Reshaping a nanobody against serine acetyltransferase

Our target was serine acetyltransferase from Lactobacillales, an enzyme of cysteine biosynthesis. The site was a patch of strands and loops offering aromatic, polar and charged side chains. Every structure and binding outcome here was computed rather than measured.

The target sequence: MNNIYSDYYRMYGIDKLSLKHKMLPCTIAPQVRHFILIRKWQATNSKVKKKLLSFKMKHLKKESLVDILPQTKLGLGIYMFHTGIVVVNPNAVLGNNITLSPGVTIGKTVNKYTGFSEYPTIGNNVWIGSNAVIVGNVTIGDNVLIAANSFVTKDVPSDSIVLGNPAIIKSKKNATEGYINNPVKV

The starting nanobody, numbered sequentially along its chain: EVQLVESGGGLVQPGGSLRLSCAASGFTVSTYNMGWFRQAPGQEREFVAWINHPRGITVYSDSAKGRFTISRDNAKNTVYLQMNSLKPEDTGVYFCAKETTSGTALNYTLSWGQGTQVTVSS

Computed backbone of the complex, before any changes:
């Protein structure tokens, strides 16, 4: 699988552009088009190409509502089933096969003792529900289901369900089983 | 029960080196943010060095940057502060600190050790 299309595969279940999407790229969901641009940006060493891709993403952002800078450490196969504002701080680290619902914020906090900013680290096969907020130096493990409207300010072990504000963490083996559409093999 | 036991302090000449150790019990050091702070007589406790989990990103105060290194040994459940090029201004009691909740700037606090004295004198 070409890594440029790993996010496309999560949405459409095929590992290269269909003929329709090749001929009419505007028919690709805008959040998926945005991620294709992110992956192309990551794949090139050309400063000129990076600048052109950044301009394209800036214009597409009005439609895609993806607020994720391309230098962000992102694993493969990010899935966004609906268009909606998603904000990820560029210093966060995200693993593979993550699902980002509309309204999700993955943000920073400032450590009051050091004065420095801190950011989340998120593992693999994590499903993040609508309007969930994950901030600060928290580590989210693998196979974690984060319910809609969760406010996550604590570490979450692998194999968990998370809900509420403040977040409550419940153990569940393979918590995202059945929630991760078209997982990318890594 | 959470405990932090500092050791390795002592008397050292300017330009010398010391390595401080913080032996932890009751928790795993790799799962919490950890730091070193110091306090001179008559002064407030001040930040020296910090190491986050799990990535091990380190940050330092301006006075420590370039001279001090925070590290951890997960097998020994111990956090270290390697102090090089010591100056008289580094004199004080050095405290190991553990963040009580991981990764929140909202309402977290620190747990402290008893401290170890570092004296830098000619």
């Amino acid at each position: 699988m070409n890594n440029i299309y790993s996010d496309y595969y999560r949405m459409y279940g095929i590992d290269k552009l269909s003929l329709k999407h090749k001929m009419l790229p505007c028919t690709i969901a805008p959040q998926v088009r945005h991620f294709i641009l992110i992956r192309k940006w990551q794949a090139t060493n050309s400063k000129v190409k990076k600048k052109l891709l950044s301009f394209k993403m800036k214009h597409l952002k009005k439609e895609s509502l993806v607020d994720i800078l391309p230098q962000t450490k992102l694993g493969l196969g990010i899935y966004m089933f609906h268009t909606g504002i998603v904000v990820v701080n560029p210093n966060a680290v995200l693993g593979n096969n993550i699902t980002l619902s509309p309204g999700v914020t993955i943000g920073k906090t400032v450590n009051k003792y050091t004065g420095f900013s801190e950011y989340p680290t998120i593992g693999n096969n994590v499903w993040i529900g609508s309007n969930a907020v994950i901030v600060g130096n928290v580590t989210i493990g693998d196979n974690v289901l984060i319910a809609a409207n969760s406010f996550v300010t604590k570490d979450v072990p692998s194999d968990s369900i998370v809900l509420g504000n403040p977040a409550i963490i419940k153990s569940k083996k393979n918590a995202t089983e059945g929630y991760i559409n078209n997982p990318v093999k890594v | 029960e959470v405990q932090l036991v500092e050791s390795g302090g002592g008397l050292v000449q300017p330009g010398g080196s010391l390595r401080l150790s913080c032996a932890a019990s009751g928790f795993t050091v790799s799962t919490y943010n950890m730091g070193w702070f110091r306090q001179a007589p008559g002064q407030e406790r001040e930040f020296v060095a910090w190491i986050n989990h799990p990535r091990g990103i380190t940050v330092y105060s301006d006075s420590a940057k370039g001279r001090f290194t925070i590290s951890r040994d997960n097998a020994k459940n111990t956090v270290y502060l390697q102090m090089n090029s010591l100056k008289p201004e580094d004199t004080g009691v050095y405290f190991c600190a553990k963040e009580t909740t991981s990764g929140t700037a909202l309402n977290y606090t620190l747990s402290w050790g008893q401290g170890t004295q570092v004296t830098v004198s000619s």

At the outset, the binder's F37, Y108 and L110 lay against target Y113, while its F47, W50 and V59 gathered around target T114. Binder L106 rested on target F151 and T153, and binder H53 and S102 hydrogen-bonded to target D155. Each variant was made from the running best, initially this design.

Variant 1. W50N with P54T, both in CDR2, was likely a setback. The tryptophan had rested on target T114 and the proline on target T139, and without them the binder could not be placed reliably. Lost aromatic surface or a floppier loop might have been responsible.

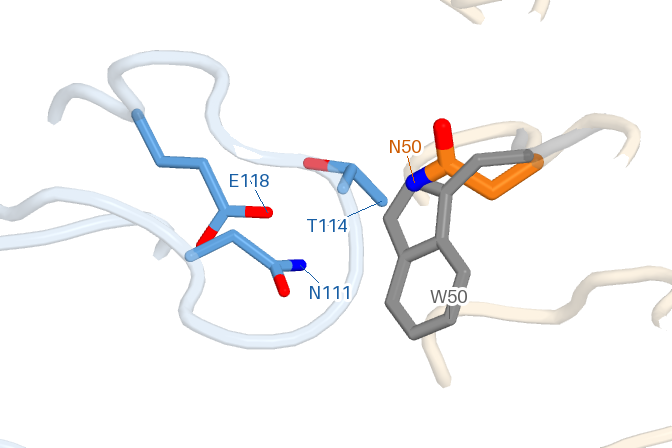
W50N laid onto the earlier pose, with the old side chain gray, the new one orange, and target N111, T114 and E118 blue. Throughout, dashed lines are the polar contacts of just the one model drawn; only those that persist from model to model count as bonds in the text.

Variant 2. Carrying Y108S and T109W in CDR3, the binder was predicted to bind less well than the running best. The tyrosine had hydrogen-bonded to target N111 and K112 and leaned on Y113, which binder T109 only grazed. No dependable arrangement emerged, perhaps because serine lacked the reach or tryptophan lacked room.

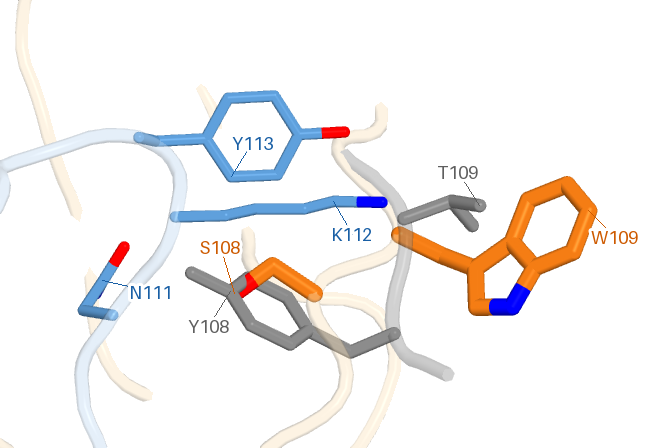
Y108S and T109W overlaid on the earlier pose, beside target N111, K112 and Y113.

Variant 3. For H53R in CDR2, predicted affinity improved. Histidine had hydrogen-bonded to target T139 and D155; arginine instead bonded to the backbone of target N137 and formed a salt bridge with D155. Its length and positive charge probably suited that carboxylate. Elsewhere, binder G103 gained a backbone-to-backbone hydrogen bond with target D155, while binder R55 lost contacts with target N91 and V93. H53R was carried forward.

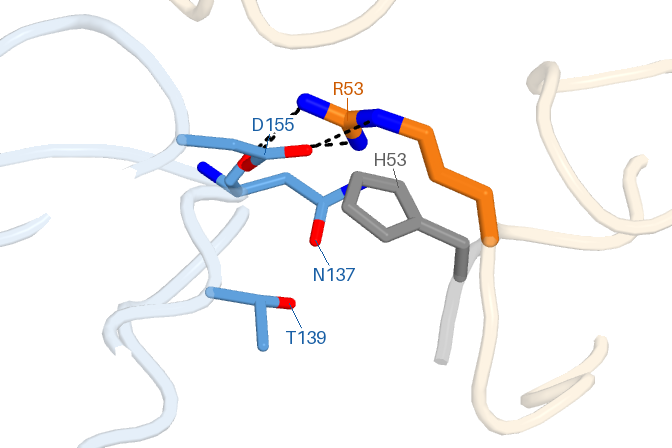
H53R with target N137, T139 and D155.

Variant 4. The N33Q and R53L variant underperformed the running best in modelled binding. Binder N33, in CDR1, had hydrogen-bonded to target N137, and binder R53 had engaged both N137 and D155. The new geometry was uncertain. Leucine could not supply a salt bridge, a plausible cost, though the longer glutamine might also have contributed.

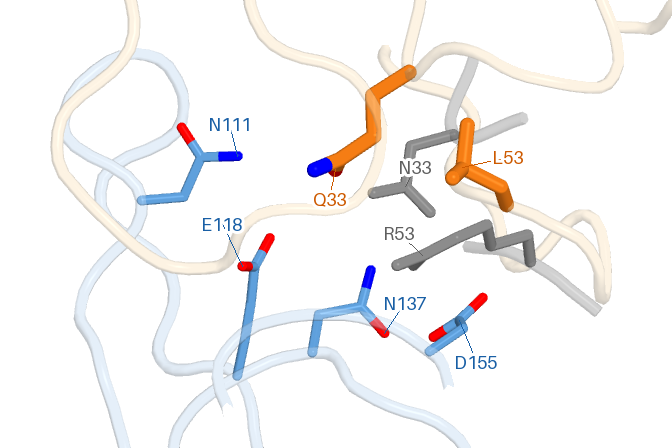
R53L and N33Q with target N111, E118, N137 and D155.

Variant 5. A105P in CDR3 was likely a step backward. Alanine had nestled against target G136 and T153, sharing a backbone hydrogen bond with the latter. The variant gave no trustworthy pose. Proline lacks a backbone amide hydrogen and restricts the chain, so it may have disrupted that pairing.

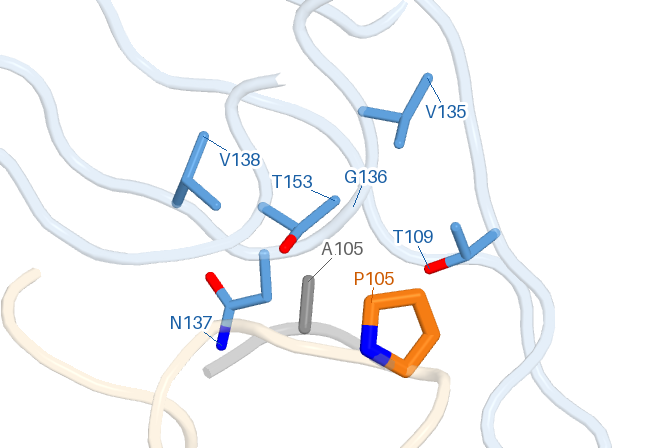
A105P among target T109, V135, G136, N137, V138 and T153.

Variant 6. With R55K in CDR2 and A105L in CDR3, predicted binding was greatly impaired relative to the running best. The arginine had hydrogen-bonded to target T121, and the alanine had sat against target G136 and T153. The new contacts could not be established. Leucine may have been too bulky, but its effect was inseparable from lysine's.

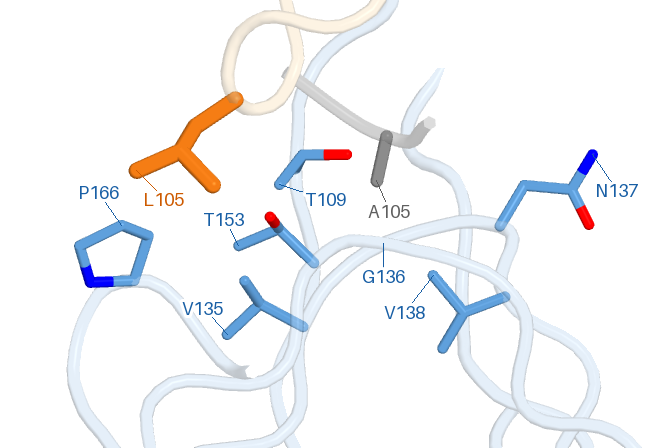
A105L superimposed on the earlier pose, near target V135, G136, T153 and P166.

Variant 7. For N33S in CDR1, computed affinity improved. Asparagine had hydrogen-bonded to target N137, whereas the smaller serine only brushed it. A hydrogen bond was lost and none gained, so the contacts did not explain the result. N33S joined H53R in the running best.

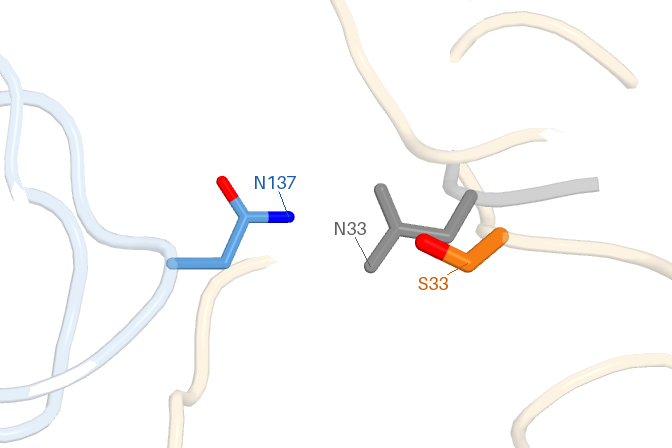
N33S beside target N137.

Variant 8. The R53Q variant's predicted binding fell short of the running best. Glutamine kept a backbone hydrogen bond to target N137 but lost the salt bridge with D155. The binder shifted, gaining contacts with target N137, T121 and V93, while its G103 and A105 lost their backbone bonds to target D155 and T153. This suggested that arginine's charge also helped hold CDR3 in place.

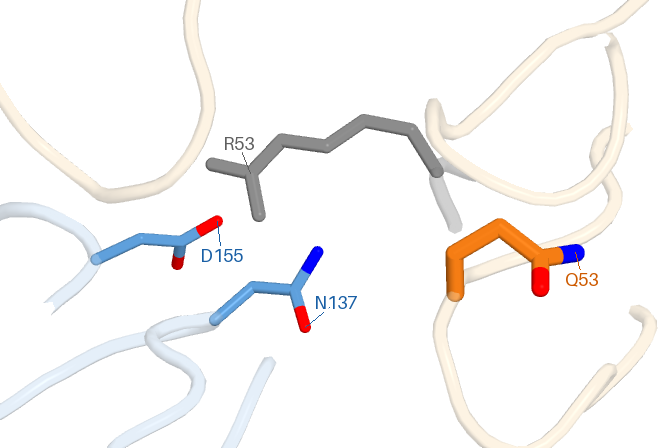
R53Q with target N137 and D155.

Variant 9. R55H in CDR2 was likely a wash. Arginine's hydrogen bond to target T121 gave way to glancing contacts with T121 and T139, so that bond apparently contributed little. The running best kept its arginine.

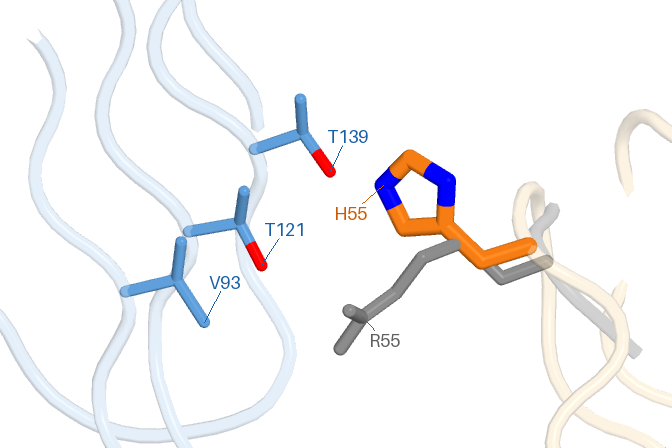
R55H near target V93, T121 and T139.

Variant 10. Carrying A105S, the binder was essentially unchanged in predicted binding. Serine preserved the contact with target G136 and the backbone pairing with T153, and added hydrogen bonds to the backbones of V135 and T153. These may merely have repaid the cost of taking its hydroxyl out of water. Alanine stayed.

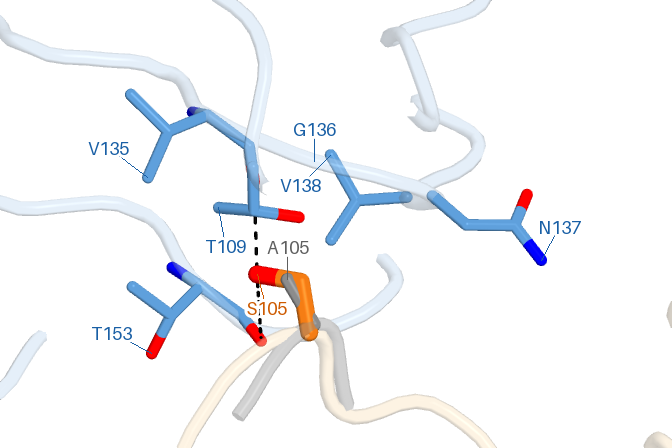
A105S among target T109, V135, G136, N137, V138 and T153.

Variant 11. For W50S with A105L, expected affinity was severely compromised. Tryptophan had covered target T114 and alanine had fitted against target G136 and T153, but the variant found no convincing placement. Both variants containing this leucine fared very poorly, consistent with crowding, although neither tested it alone.

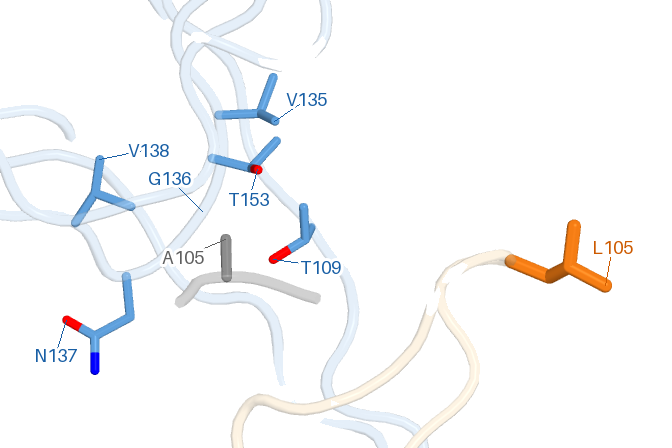
A105L laid onto the earlier pose, near target V135, G136, N137 and T153.

Variant 12. The N52L and T104D variant outperformed the running best in modelled binding. In CDR2, asparagine had only skimmed target N137, whereas leucine settled against target E118. In CDR3, threonine's hydrogen bond to the backbone of target T153 was exchanged for aspartate's packing and salt bridge with K154. Added surface contact, complementary charge or both could have helped. Both substitutions were carried forward.

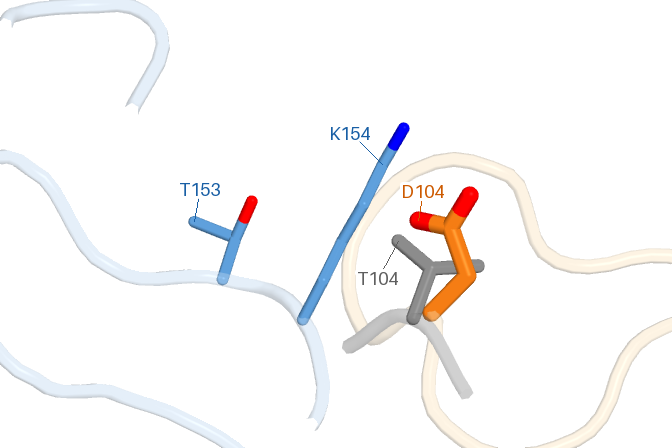
T104D with target T153 and K154.

Variant 13. Y108V with L110Q, both in CDR3, was likely a major setback. Both new side chains still met target Y113, but tyrosine's hydrogen bond and packing with target N111 disappeared. Valine was shorter and had no hydroxyl, and polar glutamine may have been a poorer partner than leucine for an aromatic ring.

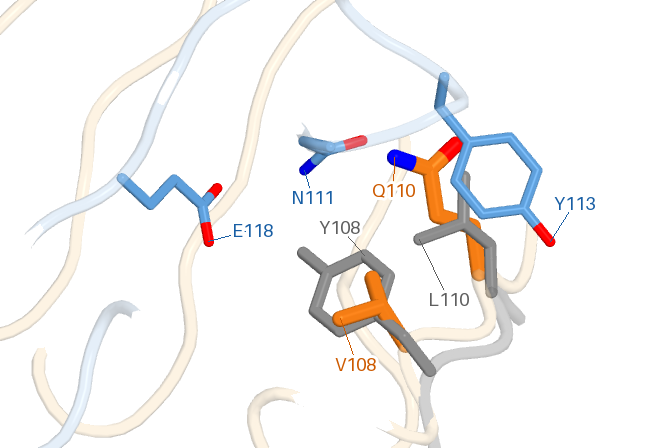
Y108V and L110Q with target N111, Y113 and E118.

Variant 14. Carrying R55A and D104N, the binder was predicted to bind more weakly than the running best. Binder R55 by then only grazed target V93 and T121, and alanine made no lasting contact. Asparagine still lay against target K154 but lost the salt bridge. The missing charge seemed the likelier cause, though it was not tested separately.

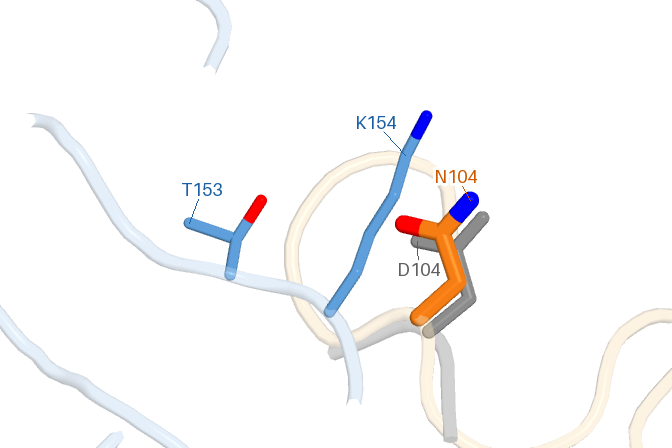
D104N with target T153 and K154.

Variant 15. For Y108I with L110F, computed affinity dropped sharply. Both original residues had pressed against target Y113, with the tyrosine also bonding to target N111, and the new pose was unresolved. Isoleucine could not replace that hydrogen bond, and phenylalanine may have fitted poorly. Hydrophobic character alone appeared insufficient here.

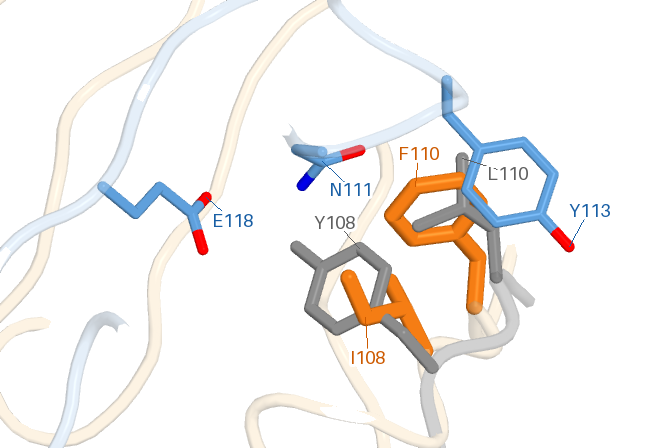
Y108I and L110F with target N111, Y113 and E118.

Variant 16. The variant with G103K and T109Y in CDR3 fell far below the running best in predicted binding. Glycine had paired with the backbone of target D155, while binder T109 had scarcely reached target Y113. No reliable complex emerged. Lysine may have disfavored a backbone shape open to glycine, or tyrosine may have crowded its neighbors.

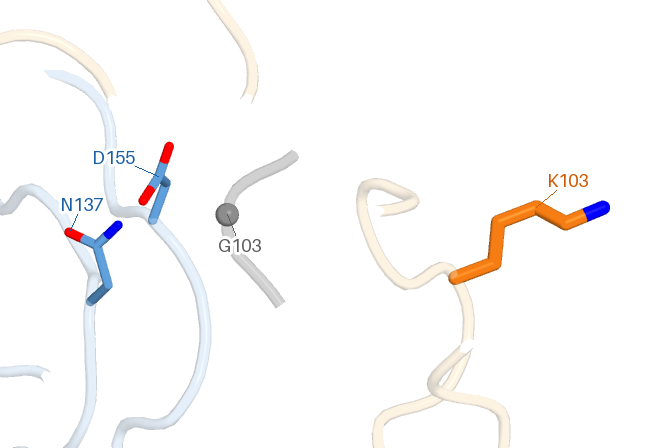
G103K overlaid on the earlier pose, beside target N137 and D155.

The overall best was variant 12, which carried N33S, N52L, H53R and T104D. It was predicted to bind far better than the start, and its interface was modelled with confidence.

Its sequence: EVQLVESGGGLVQPGGSLRLSCAASGFTVSTYSMGWFRQAPGQEREFVAWILRPRGITVYSDSAKGRFTISRDNAKNTVYLQMNSLKPEDTGVYFCAKETTSGDALNYTLSWGQGTQVTVSS

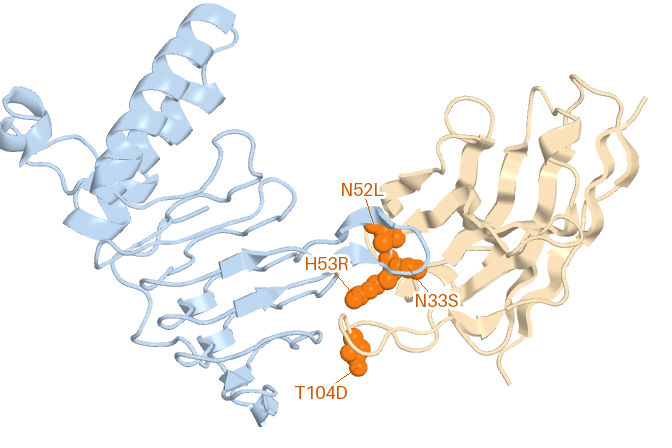
The whole final complex, with the target pale blue, the binder pale orange, and side chains that differ from the start as orange spheres.

So what did this target want? The predictions favored complementary charges: arginine at binder position 53 facing target D155 and, on less direct evidence, aspartate at binder 104 facing target K154. Where CDR3 paired with the target's backbone, they favored small residues, with glycine at 103 and alanine or serine at 105.

The favored packing put binder F37, Y108 and L110 around target Y113, with Y108 also bonding to target N111. Binder F47, W50 and V59 covered target T114 and F116, binder L52 met target E118, and binder L106 lay on target F151 and T153, although several of these positions were never varied. Serine was preferred at binder 33, and binder 55 tolerated histidine.

The predictions argued against a neutral residue at binder 53 or proline at 105. From paired substitutions only, they also cautioned against adding bulk at binder 103, 105 or 109, removing the charge at 104, or giving up the aromatic rings at 50 and 108.